# Reshaping an antibody Fv against a Bermanella DUF2931 protein

The target, a DUF2931 family protein from an unclassified Bermanella: MVQKLKQLFLSALLLNLLGCATTIDYMVVGTGTHRDNKVHAGIIEFDNKWTAIGGIMTCCWEWATGTQGIYDTPPPKSVYVKWYDYEPGIYYEATLSLSENLYELATNIPPYHRGVEEVKSHPYLIIGFGENGEVVVWISNSARDGNKTGRVLHEVGRAQAKVVEKDTPRS

The starting antibody Fv: VH: DVQLQESGPSLVKPSQTLSLTCSVTGDSSNLVDWSWIRKFPGNRLEYMGYVFYDGQTNYNPSLKSRISITRDTSKNQYYLDLNSVTTEDTATYYCANGLGEYWGQGTLVTVSA VL: DIVLTQSPATLSVTPGNSVSLSCRASQSVSKFLHWYQQKSHESPRLLIKFTSKSVSGIPSRFSGSGSGTDFTLSINSVETEDFGMYFCQQDWSFPYTFGGGTKLEIK

Computed backbone of the complex, before any changes:
């Protein structure tokens, strides 16, 4: 009797670890750049496994534009990015390691408020393509700031990208 | 140095598809996007669309679903297809890189029955 | 669509004098405003990029200024080779658009 209860408890624990510890139920991936910039993100690849939509962006820093919803995703541990900064005419390439606490941040997203209205949120994974090859990744409870309170923005990765040519093989 | 040259028919009948090729020669390794622009009689320029080197495209909504811009990077060639043409599509067609540093010579296409 | 309005439509000038050509945008295009010259039977030629940045091979008498919605191409001491059409173009917001042009002609 006691031995069967221990086996059932251990089995239930293993199933919980396998089912809960490996995925984020829903997350939105988005991109942005500084106001007055124009950037084309040609490649955004997480964990050498899956890609996000990049494209052209002209706004804004710390905002998620061009958003894409992702279901049942293991918490990403790295992201490879390659983008073009139109004004200097320079390609940038980087691989960022993402914070180990990304899962905790994404699964504990707080609500935010628009005036008196509480807005339930989902995690936003935001990639910011900055000036001079700077790239930053955040987890947030909101796509953008604006007329709201309680927005959180947690940096989960940062790198200084290398200058490359468009045809440079991935390193 | 980079050179662009448009090629294709100079006369197309209404309702047909206008197909043009932009051939790029020289060292274009630092150029990232390629555009089609047309100049109507009366000196009005219209930006038709572009293709980025990764294959992403953007098309002028005025052309709706009639336009397609494609590429063959192994040949360094870029293609314009414009479906269901009318006489209002009569123009000089140019290819250019996205910053407009390099332009082809232009090709006049007349749409006439 | 962002409308670019160029003025004047025609500008008559005696060689040696200086001129300014105007381009006004219906909404901000940031600094993503470019100037082209087109002579008869030629393709457009980029003169100024990103409002005020020089282009290799373009004479220094060409300069650009402005911001947001109000832009100017200046030609210091116009030469006979400068006569032709001038277009502004924005590539800030798609669809990208051209102005209607200014014709620079000999007085």
């Amino acid at each position: 009797m006691v031995q069967k209860l221990k086996q059932l408890f251990l089995s239930a624990l293993l199933l919980n670890l396998l089912g809960c510890a490996t995925t984020i139920d829903y997350m939105v991936v988005g991109t942005g750049t500084h106001r007055d910039n124009k950037v084309h993100a040609g490649i955004i690849e997480f964990d050498n496994k899956w890609t996000a939509i990049g494209g052209i962006m002209t706004c804004c820093w710390e905002w998620a534009t061009g958003t894409q919803g992702i279901y049942d995703t293991p918490p990403p541990k790295s992201v490879y990015v390659k983008w073009y900064d139109y004004e200097p005419g320079i390609y940038y390439e980087a691989t960022l390691s993402l914070s180990e606490n990304l899962y905790e941040l994404a699964t504990n997203i707080p609500p935010y408020h628009r005036g008196v209205e509480e807005v339930k949120s989902h995690p936003y994974l935001i990639i910011g393509f900055g000036e001079n090859g700077e790239v930053v990744v955040w987890i947030s409870n909101s796509a953008r700031d604006g007329n709201k309170t309680g927005r959180v923005l947690h940096e989960v990765g940062r790198a200084q990208a290398k200058v490359v040519e468009k045809d440079t093989p991935r390193s | 140095d980079v050179q662009l040259q448009e090629s294709g028919p100079s006369l197309v009948k209404p309702s047909q598809t206008l197909s043009l090729t932009c051939s790029v020669t020289g060292d274009s390794s630092n150029l990232v996007d390629w555009s089609w622009i047309r100049k109507f009689p009366g000196n009005r320029l219209e930006y038709m669309g572009y293709v980025f080197y990764d294959g992403q495209t953007n098309y002028n909504p005025s052309l709706k679903s009639r336009i397609s811009i494609t590429r063959d990077t192994s040949k360094n060639q870029y293609y314009l297809d414009l479906n269901s043409v009318t006489t209002e599509d009569t123009a000089t067609y140019y290819c250019a890189n996205g910053l407009g540093e390099y332009w082809g010579q232009g090709t006049l296409v007349t749409v006439s029955a | 669509d962002i409308v670019l309005t160029q003025s004047p439509a025609t500008l008559s000038v005696t060689p040696g004098n200086s001129v300014s050509l105007s381009c006004r945008a219906s909404q901000s295009v940031s600094k993503f405003l470019h100037w082209y010259q087109q002579k008869s039977h030629e393709s457009p030629r980029l003169l100024i990029k990103f409002t005020s940045k020089s282009v290799s091979g373009i004479p220094s008498r060409f300069s650009g200024s402005g911001s947001g919605t109000d832009f100017t191409l200046s030609i210091n001491s116009v030469e006979t080779e400068d006569f032709g059409m001038y277009f502004c173009q924005q590539d800030w917001s798609f669809p990208y658009t051209f102005g209607g042009g200014t014709k620079l002609e000999i007085k």

HC and LC mark the binder's heavy and light chains, and residues without either prefix belong to the target. Numbering is sequential along each chain. All structures and binding outcomes here come from computation, not from measurement.

The site combines strand residues, including H40, I56, Y84 and Y91, with loops carrying D36, N37, K38, E87 and K166. At the start, the HC covers the strands and reaches K166, while the LC meets the loops around K38 and E87. Each variant is built on and compared with the template, the best design up to that point.

## 1. HC F52R and HC D54S

How does predicted affinity change with HC F52R and HC D54S?

It falls sharply. In the template's CDR-H2, HC F52 rests against H40 and Y84, and HC D54 hydrogen-bonds to H40. The variant has no reliable modelled placement, so its contacts are unknown. Putting a flexible cation among rings while shortening a hydrogen-bond partner could be costly, but the two effects cannot be separated.

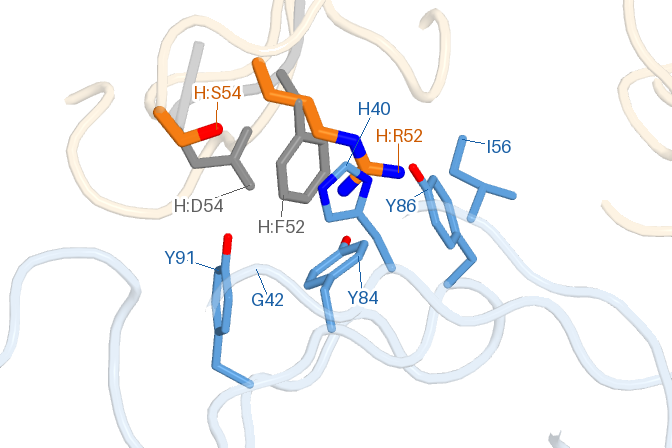
HC F52R and HC D54S overlaid on the template's pose near H40, Y84 and Y91, with old side chains gray, new ones orange and target residues blue. Each close-up shows one of several predicted models, with close polar atoms joined by dashes; only those that persist from model to model count as bonds in the text.

## 2. HC Y50F

Does HC Y50F weaken the interaction with the target?

No, the predicted interaction tightens. Both rings lie against I56 from CDR-H2, and only the hydroxyl is removed. It has no hydrogen bond to the target, so a plain hydrocarbon ring plausibly suits the nonpolar isoleucine better. HC Y50F enters the template.

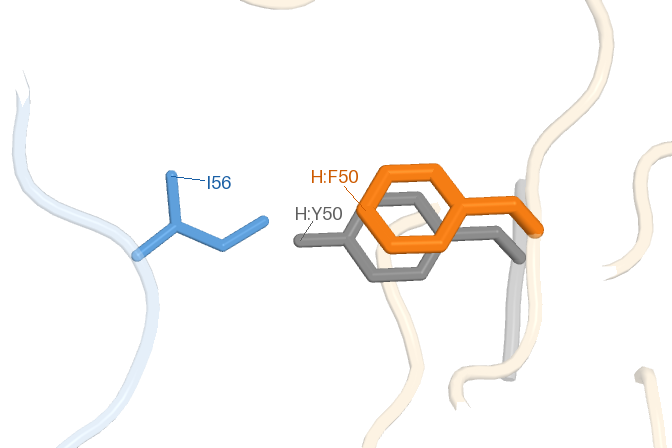
HC Y50F beside target I56.

## 3. HC L31E

So if I introduce HC L31E, does binding go down?

Yes, predicted binding drops. This CDR-H1 position hydrogen-bonds to K166 through its backbone with either side chain, and the glutamate gains no salt bridge. Elsewhere, HC Y53 and HC D54 lose their hydrogen bonds to Y91 and H40, and LC D91 loses its salt bridge to K38. The leucine may help position the loop, so it stays.

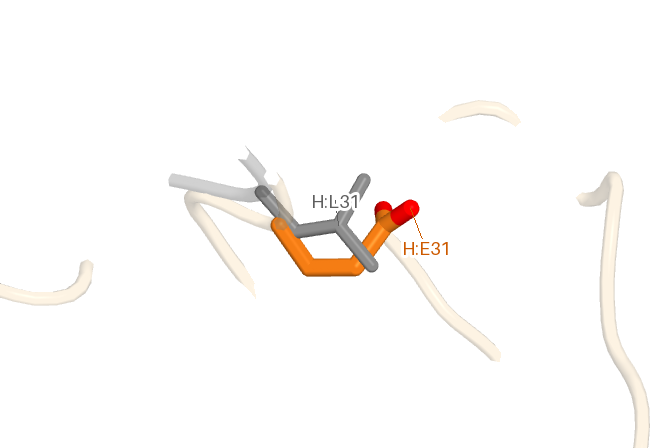
HC L31E, with no target residue close enough to be drawn.

## 4. LC F50H

What happens to predicted affinity with LC F50H?

It falls. Histidine in CDR-L2 still leans on E87, as phenylalanine does, but the hydrogen bond from HC Y53 to Y91 disappears. The smaller, more polar ring may make a poorer packing surface, though the local contacts do not explain that distant loss. The template is unchanged.

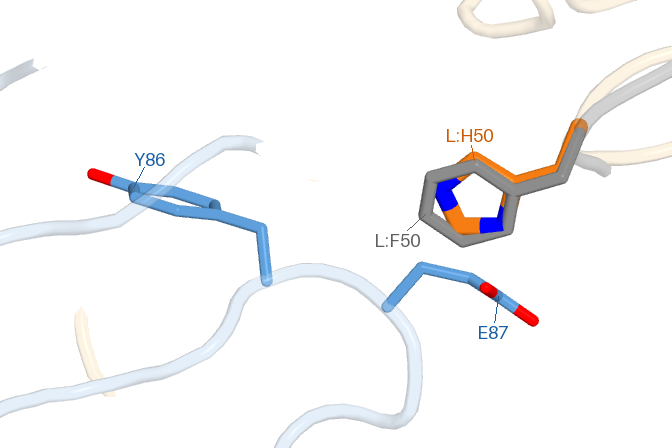
LC F50H beside target Y86 and E87.

## 5. LC W92T

Does LC W92T weaken the interaction?

Yes, the modelled interaction weakens. The CDR-L3 tryptophan spreads across D36, N37 and T58, whereas threonine offers only a backbone hydrogen bond to T58. HC D33 also gains a hydrogen bond to Y86. These bonds apparently cannot replace the broad indole surface, and the tryptophan is kept.

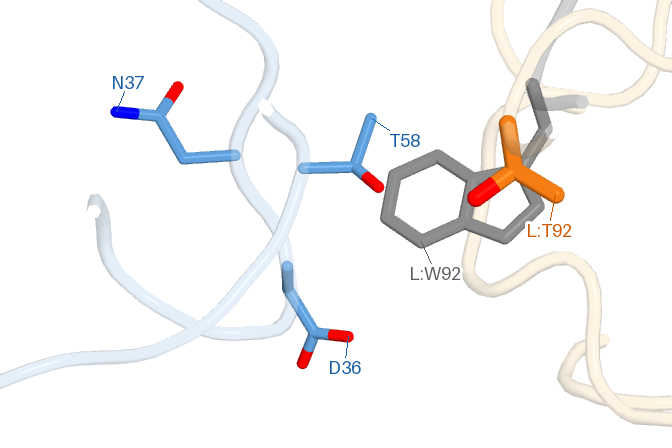
LC W92T near target D36, N37 and T58.

## 6. LC F50H and LC W92N

If I combine LC F50H with LC W92N, does binding go down?

Yes, predicted binding drops steeply. The mutations alter the ring against E87 and remove the one covering D36, N37 and T58, and no dependable pose emerges. LC F50H is unfavorable alone, and losing the indole probably adds to the damage, as variant 5 suggests. Neither is adopted.

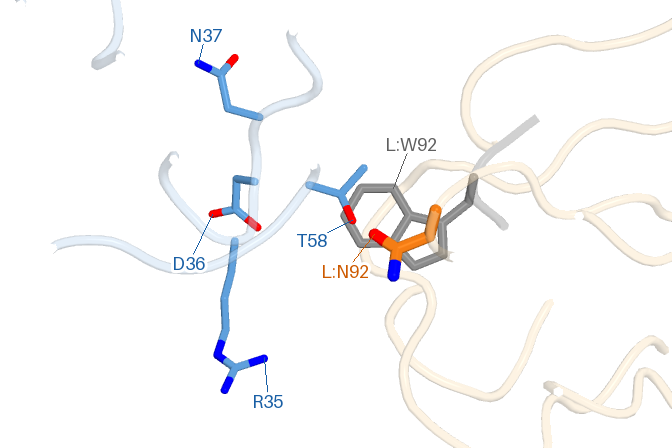
LC W92N near target D36, N37 and T58.

## 7. LC F32Q

How does predicted affinity respond to LC F32Q?

It falls sharply. The CDR-L1 phenylalanine lies against N37 and K38, and with glutamine the complex cannot be modelled with confidence. A flat ring can support a lysine's hydrocarbon stem, which a flexible amide probably does poorly. This single mutation makes a strong case for keeping LC F32.

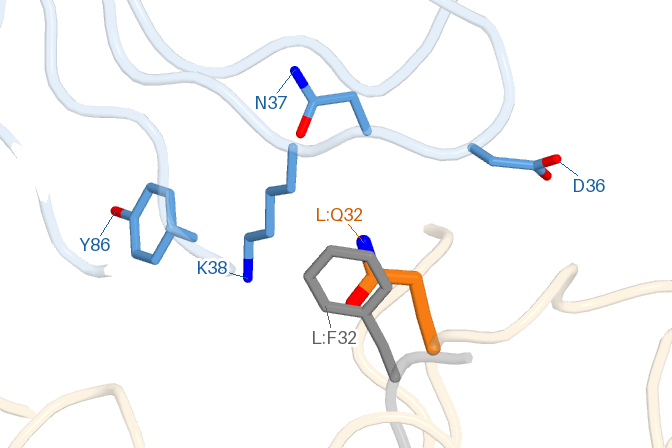
LC F32Q near target N37 and K38.

## 8. HC F52S and LC S30Y

Do HC F52S and LC S30Y weaken the interaction?

Yes, the predicted interaction is much weaker. HC F52 contacts H40, Y84 and Y91, while serine only grazes H40 and I56. In CDR-L1, LC Y30 moves its hydrogen bond and packing from D36 to R35. CDR-H1 gains some contacts, but HC V32 and HC Y53 lose links to Y91, and HC Q56 leaves H40. Emptying the aromatic patch is a likely cost, though either mutation may contribute. Both are dropped.

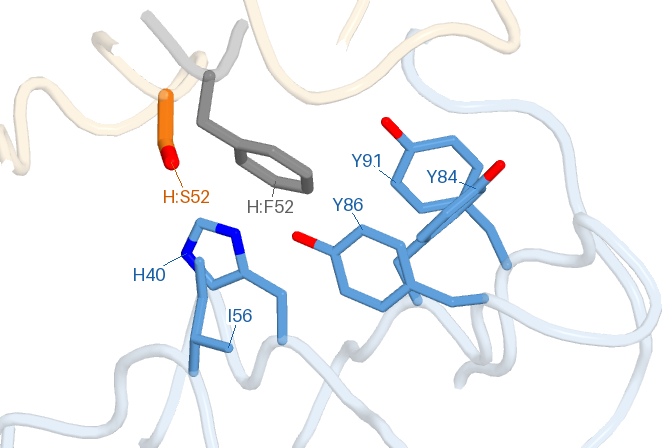
HC F52S near target H40, I56, Y84 and Y91.

## 9. HC N30R and HC Y53E

So if I introduce HC N30R and HC Y53E, does binding go down?

No, predicted binding goes up. HC N30 has no consistent target contact, and arginine only brushes K166. HC E53 keeps the tyrosine's hydrogen bond to Y91 and its packing against K166, but gives up packing on Y91 and a bond to the K166 backbone. An acid near lysine may be favorable, yet no salt bridge appears, and the contacts leave the gain unexplained. Both mutations join the template.

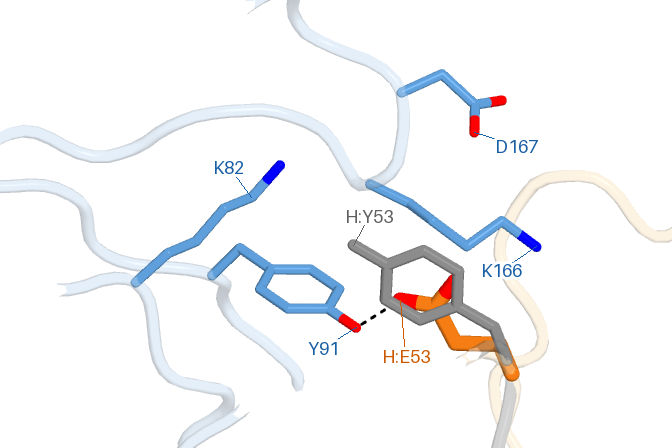
HC Y53E near target Y91 and K166.

## 10. HC S28F and LC S30I

Which way does predicted affinity move with HC S28F and LC S30I?

It falls. HC position 28 only skims K166 with either side chain, so the ring gains little. LC I30 still touches D36 but lacks the serine's hydrogen bond. A carboxylate likely prefers a hydroxyl to a hydrocarbon neighbor, although that change is not isolated. Both serines stay.

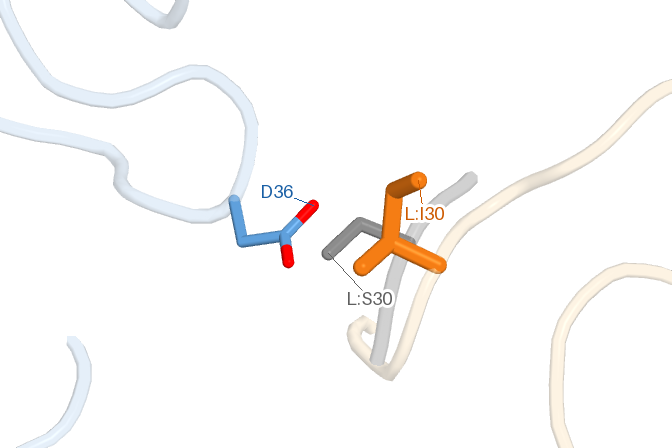
LC S30I beside target D36.

## 11. HC L31Y and HC E53Y

Do HC L31Y and HC E53Y weaken the interaction?

Yes, it is predicted to weaken. HC Y31 keeps the backbone bond to K166 and adds no contact. HC Y53 retains the hydrogen bond to Y91 and the contact with K166, and regains packing on Y91, so extra contact does not guarantee improvement. Losing the acid or enlarging the leucine could be responsible. The template keeps both HC L31 and HC E53.

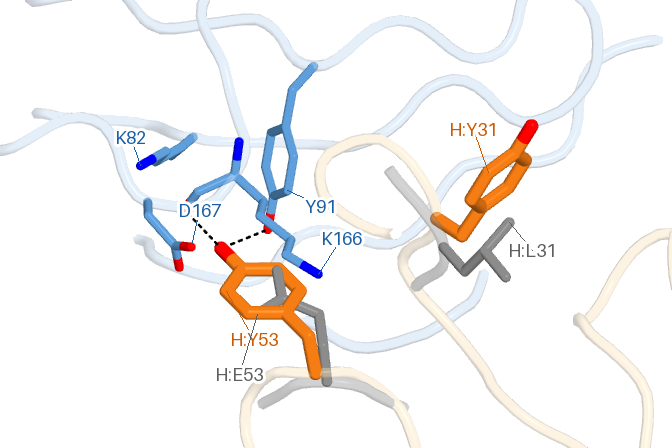
HC E53Y and HC L31Y near target Y91 and K166.

## 12. HC S29R and LC Y96W

If I make HC S29R and LC Y96W, does binding go down?

Yes, computed binding drops. HC R29 preserves the backbone bond to K166 but brings positive charge near that lysine. In CDR-L3, LC W96 trades the tyrosine's hydrogen bond to K38 for packing against I56, while LC W92 picks up C59. The lost bond to K38 is a plausible cause, as is charge repulsion. Neither mutation is kept.

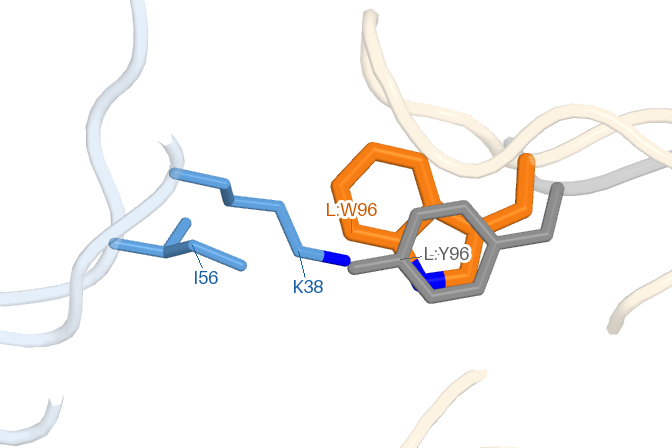
LC Y96W near target K38 and I56.

## 13. HC V32F and HC F52N

What do HC V32F and HC F52N do to predicted affinity?

It falls sharply. HC V32 touches Y84, and the larger phenylalanine reaches H40, Y86 and Y91 as well. HC N52 replaces ring packing on H40 and Y84 with a hydrogen bond to H40. HC D33 engages Y86, and HC E53 gains a salt bridge to K166 but loses its bond to Y91, while HC L31 loses its bond to K166. A ring supplied from CDR-H1 seems unable to stand in for the one in CDR-H2. The template stands.

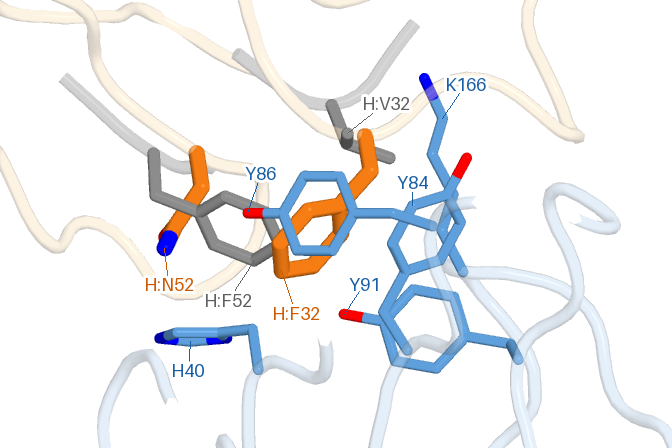
HC V32F and HC F52N near target H40, Y84, Y86 and Y91.

## 14. HC D54T and HC N58Y

Do HC D54T and HC N58Y weaken the interaction?

No, the predicted interaction tightens. HC T54 gives up the aspartate's hydrogen bond to H40 and settles against G42. HC N58 hardly reaches I56, but tyrosine packs against both I56 and H40 and takes over hydrogen bonding to H40. HC S29 and HC D33 gain bonds to E165 and Y86, while HC Q56 loses its packing on H40. The mutations look complementary, though their shares are unknown, and both enter the template.

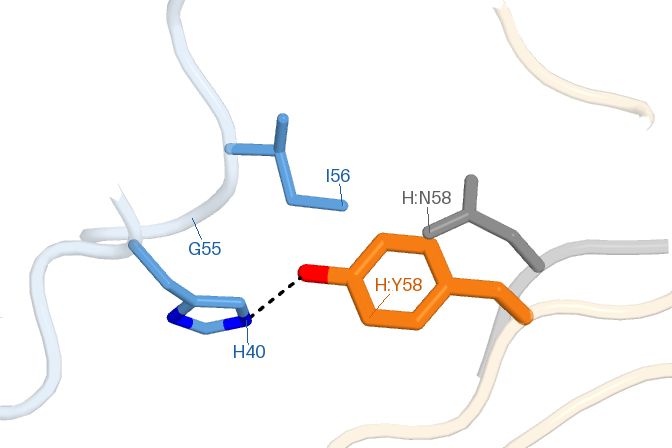
HC N58Y near target H40, G55 and I56.

## 15. HC F52Y and LC S30R

So if I introduce HC F52Y and LC S30R, does binding go down?

Yes, predicted binding drops. HC Y52 holds on to H40 but loses Y84 and Y91. LC R30 replaces the serine's hydrogen bond to D36 with a salt bridge and also bonds to the R35 backbone. That looks favorable, so the added hydroxyl displacing the HC ring is the likelier culprit, but this is an inference. Neither is carried forward.

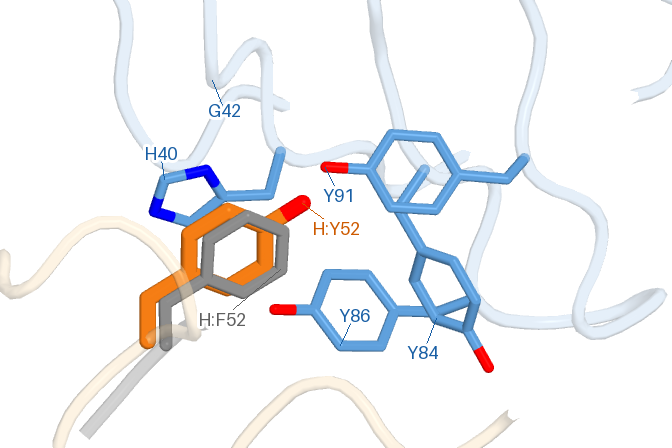
HC F52Y near target H40, Y84 and Y91.

## 16. HC F52S and HC Q56N

How does predicted affinity change with HC F52S and HC Q56N?

It falls. HC S52 only brushes H40, giving up the ring's packing on H40, Y84 and Y91. The shorter HC N56 loses the glutamine's faint contacts with H40, G54 and G55. HC D33 gains packing on Y86, but hydrogen bonds vanish from HC S28 to K166, HC S29 to E165 and HC Y58 to H40. The missing ring probably loosens its neighbors, and the template is retained.

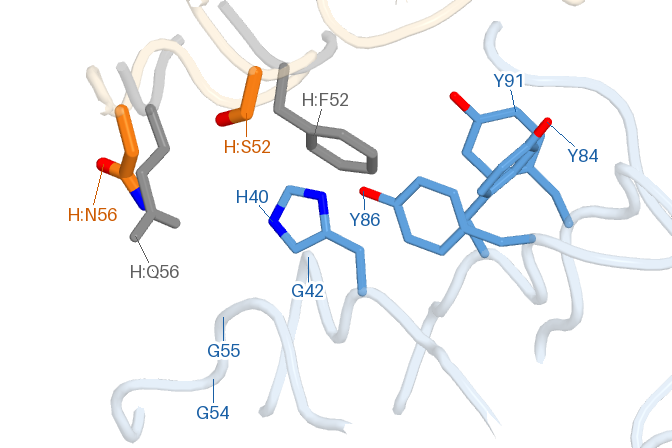
HC F52S and HC Q56N near target H40, G54, G55, Y84 and Y91.

## What this target wants from a binder

The best design overall is variant 14: VH: DVQLQESGPSLVKPSQTLSLTCSVTGDSSRLVDWSWIRKFPGNRLEYMGFVFETGQTYYNPSLKSRISITRDTSKNQYYLDLNSVTTEDTATYYCANGLGEYWGQGTLVTVSA VL: DIVLTQSPATLSVTPGNSVSLSCRASQSVSKFLHWYQQKSHESPRLLIKFTSKSVSGIPSRFSGSGSGTDFTLSINSVETEDFGMYFCQQDWSFPYTFGGGTKLEIK

It carries HC N30R, HC Y50F, HC Y53E, HC D54T and HC N58Y, with the LC unchanged. Its interface is modelled with confidence, and its predicted binding is far better than the starting Fv's.

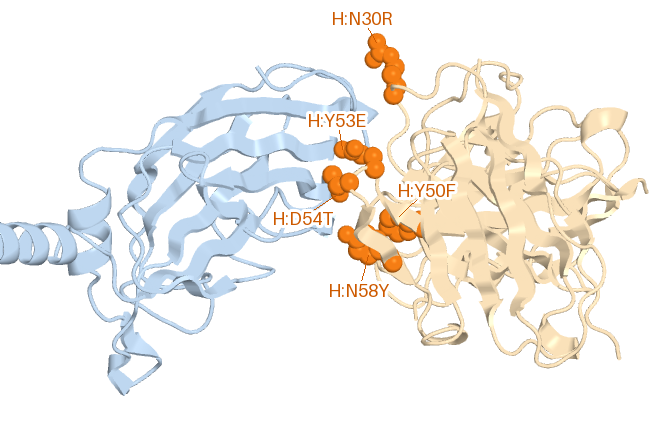
The whole final complex, with the target pale blue, the binder pale orange and side chains that differ from the start as orange spheres.

Over the strands, the predictions favor aromatic packing: HC F50 on I56, HC F52 on H40, Y84 and Y91 alongside a small HC V32, and HC Y58 on H40 and I56, paired with HC T54 against G42. Every variant replacing HC F52 fares worse, although each carries a second mutation. Near Y91 and K166, the favored arrangement is HC E53 together with HC R30, keeping HC L31 and its backbone bond.

On the loops, the predictions favor the rings of LC F32, LC F50 and LC W92, each supported by a single mutation. Polar partners complete the interface: LC S30 for D36, LC D91 and LC Y96 for K38, and LC K31 and LC K53 for E87, though the charged ones are never varied.

The predictions argue against trading these rings for smaller polar side chains, restoring the hydroxyl at HC position 50, or accepting new contacts at the expense of established packing and hydrogen bonds.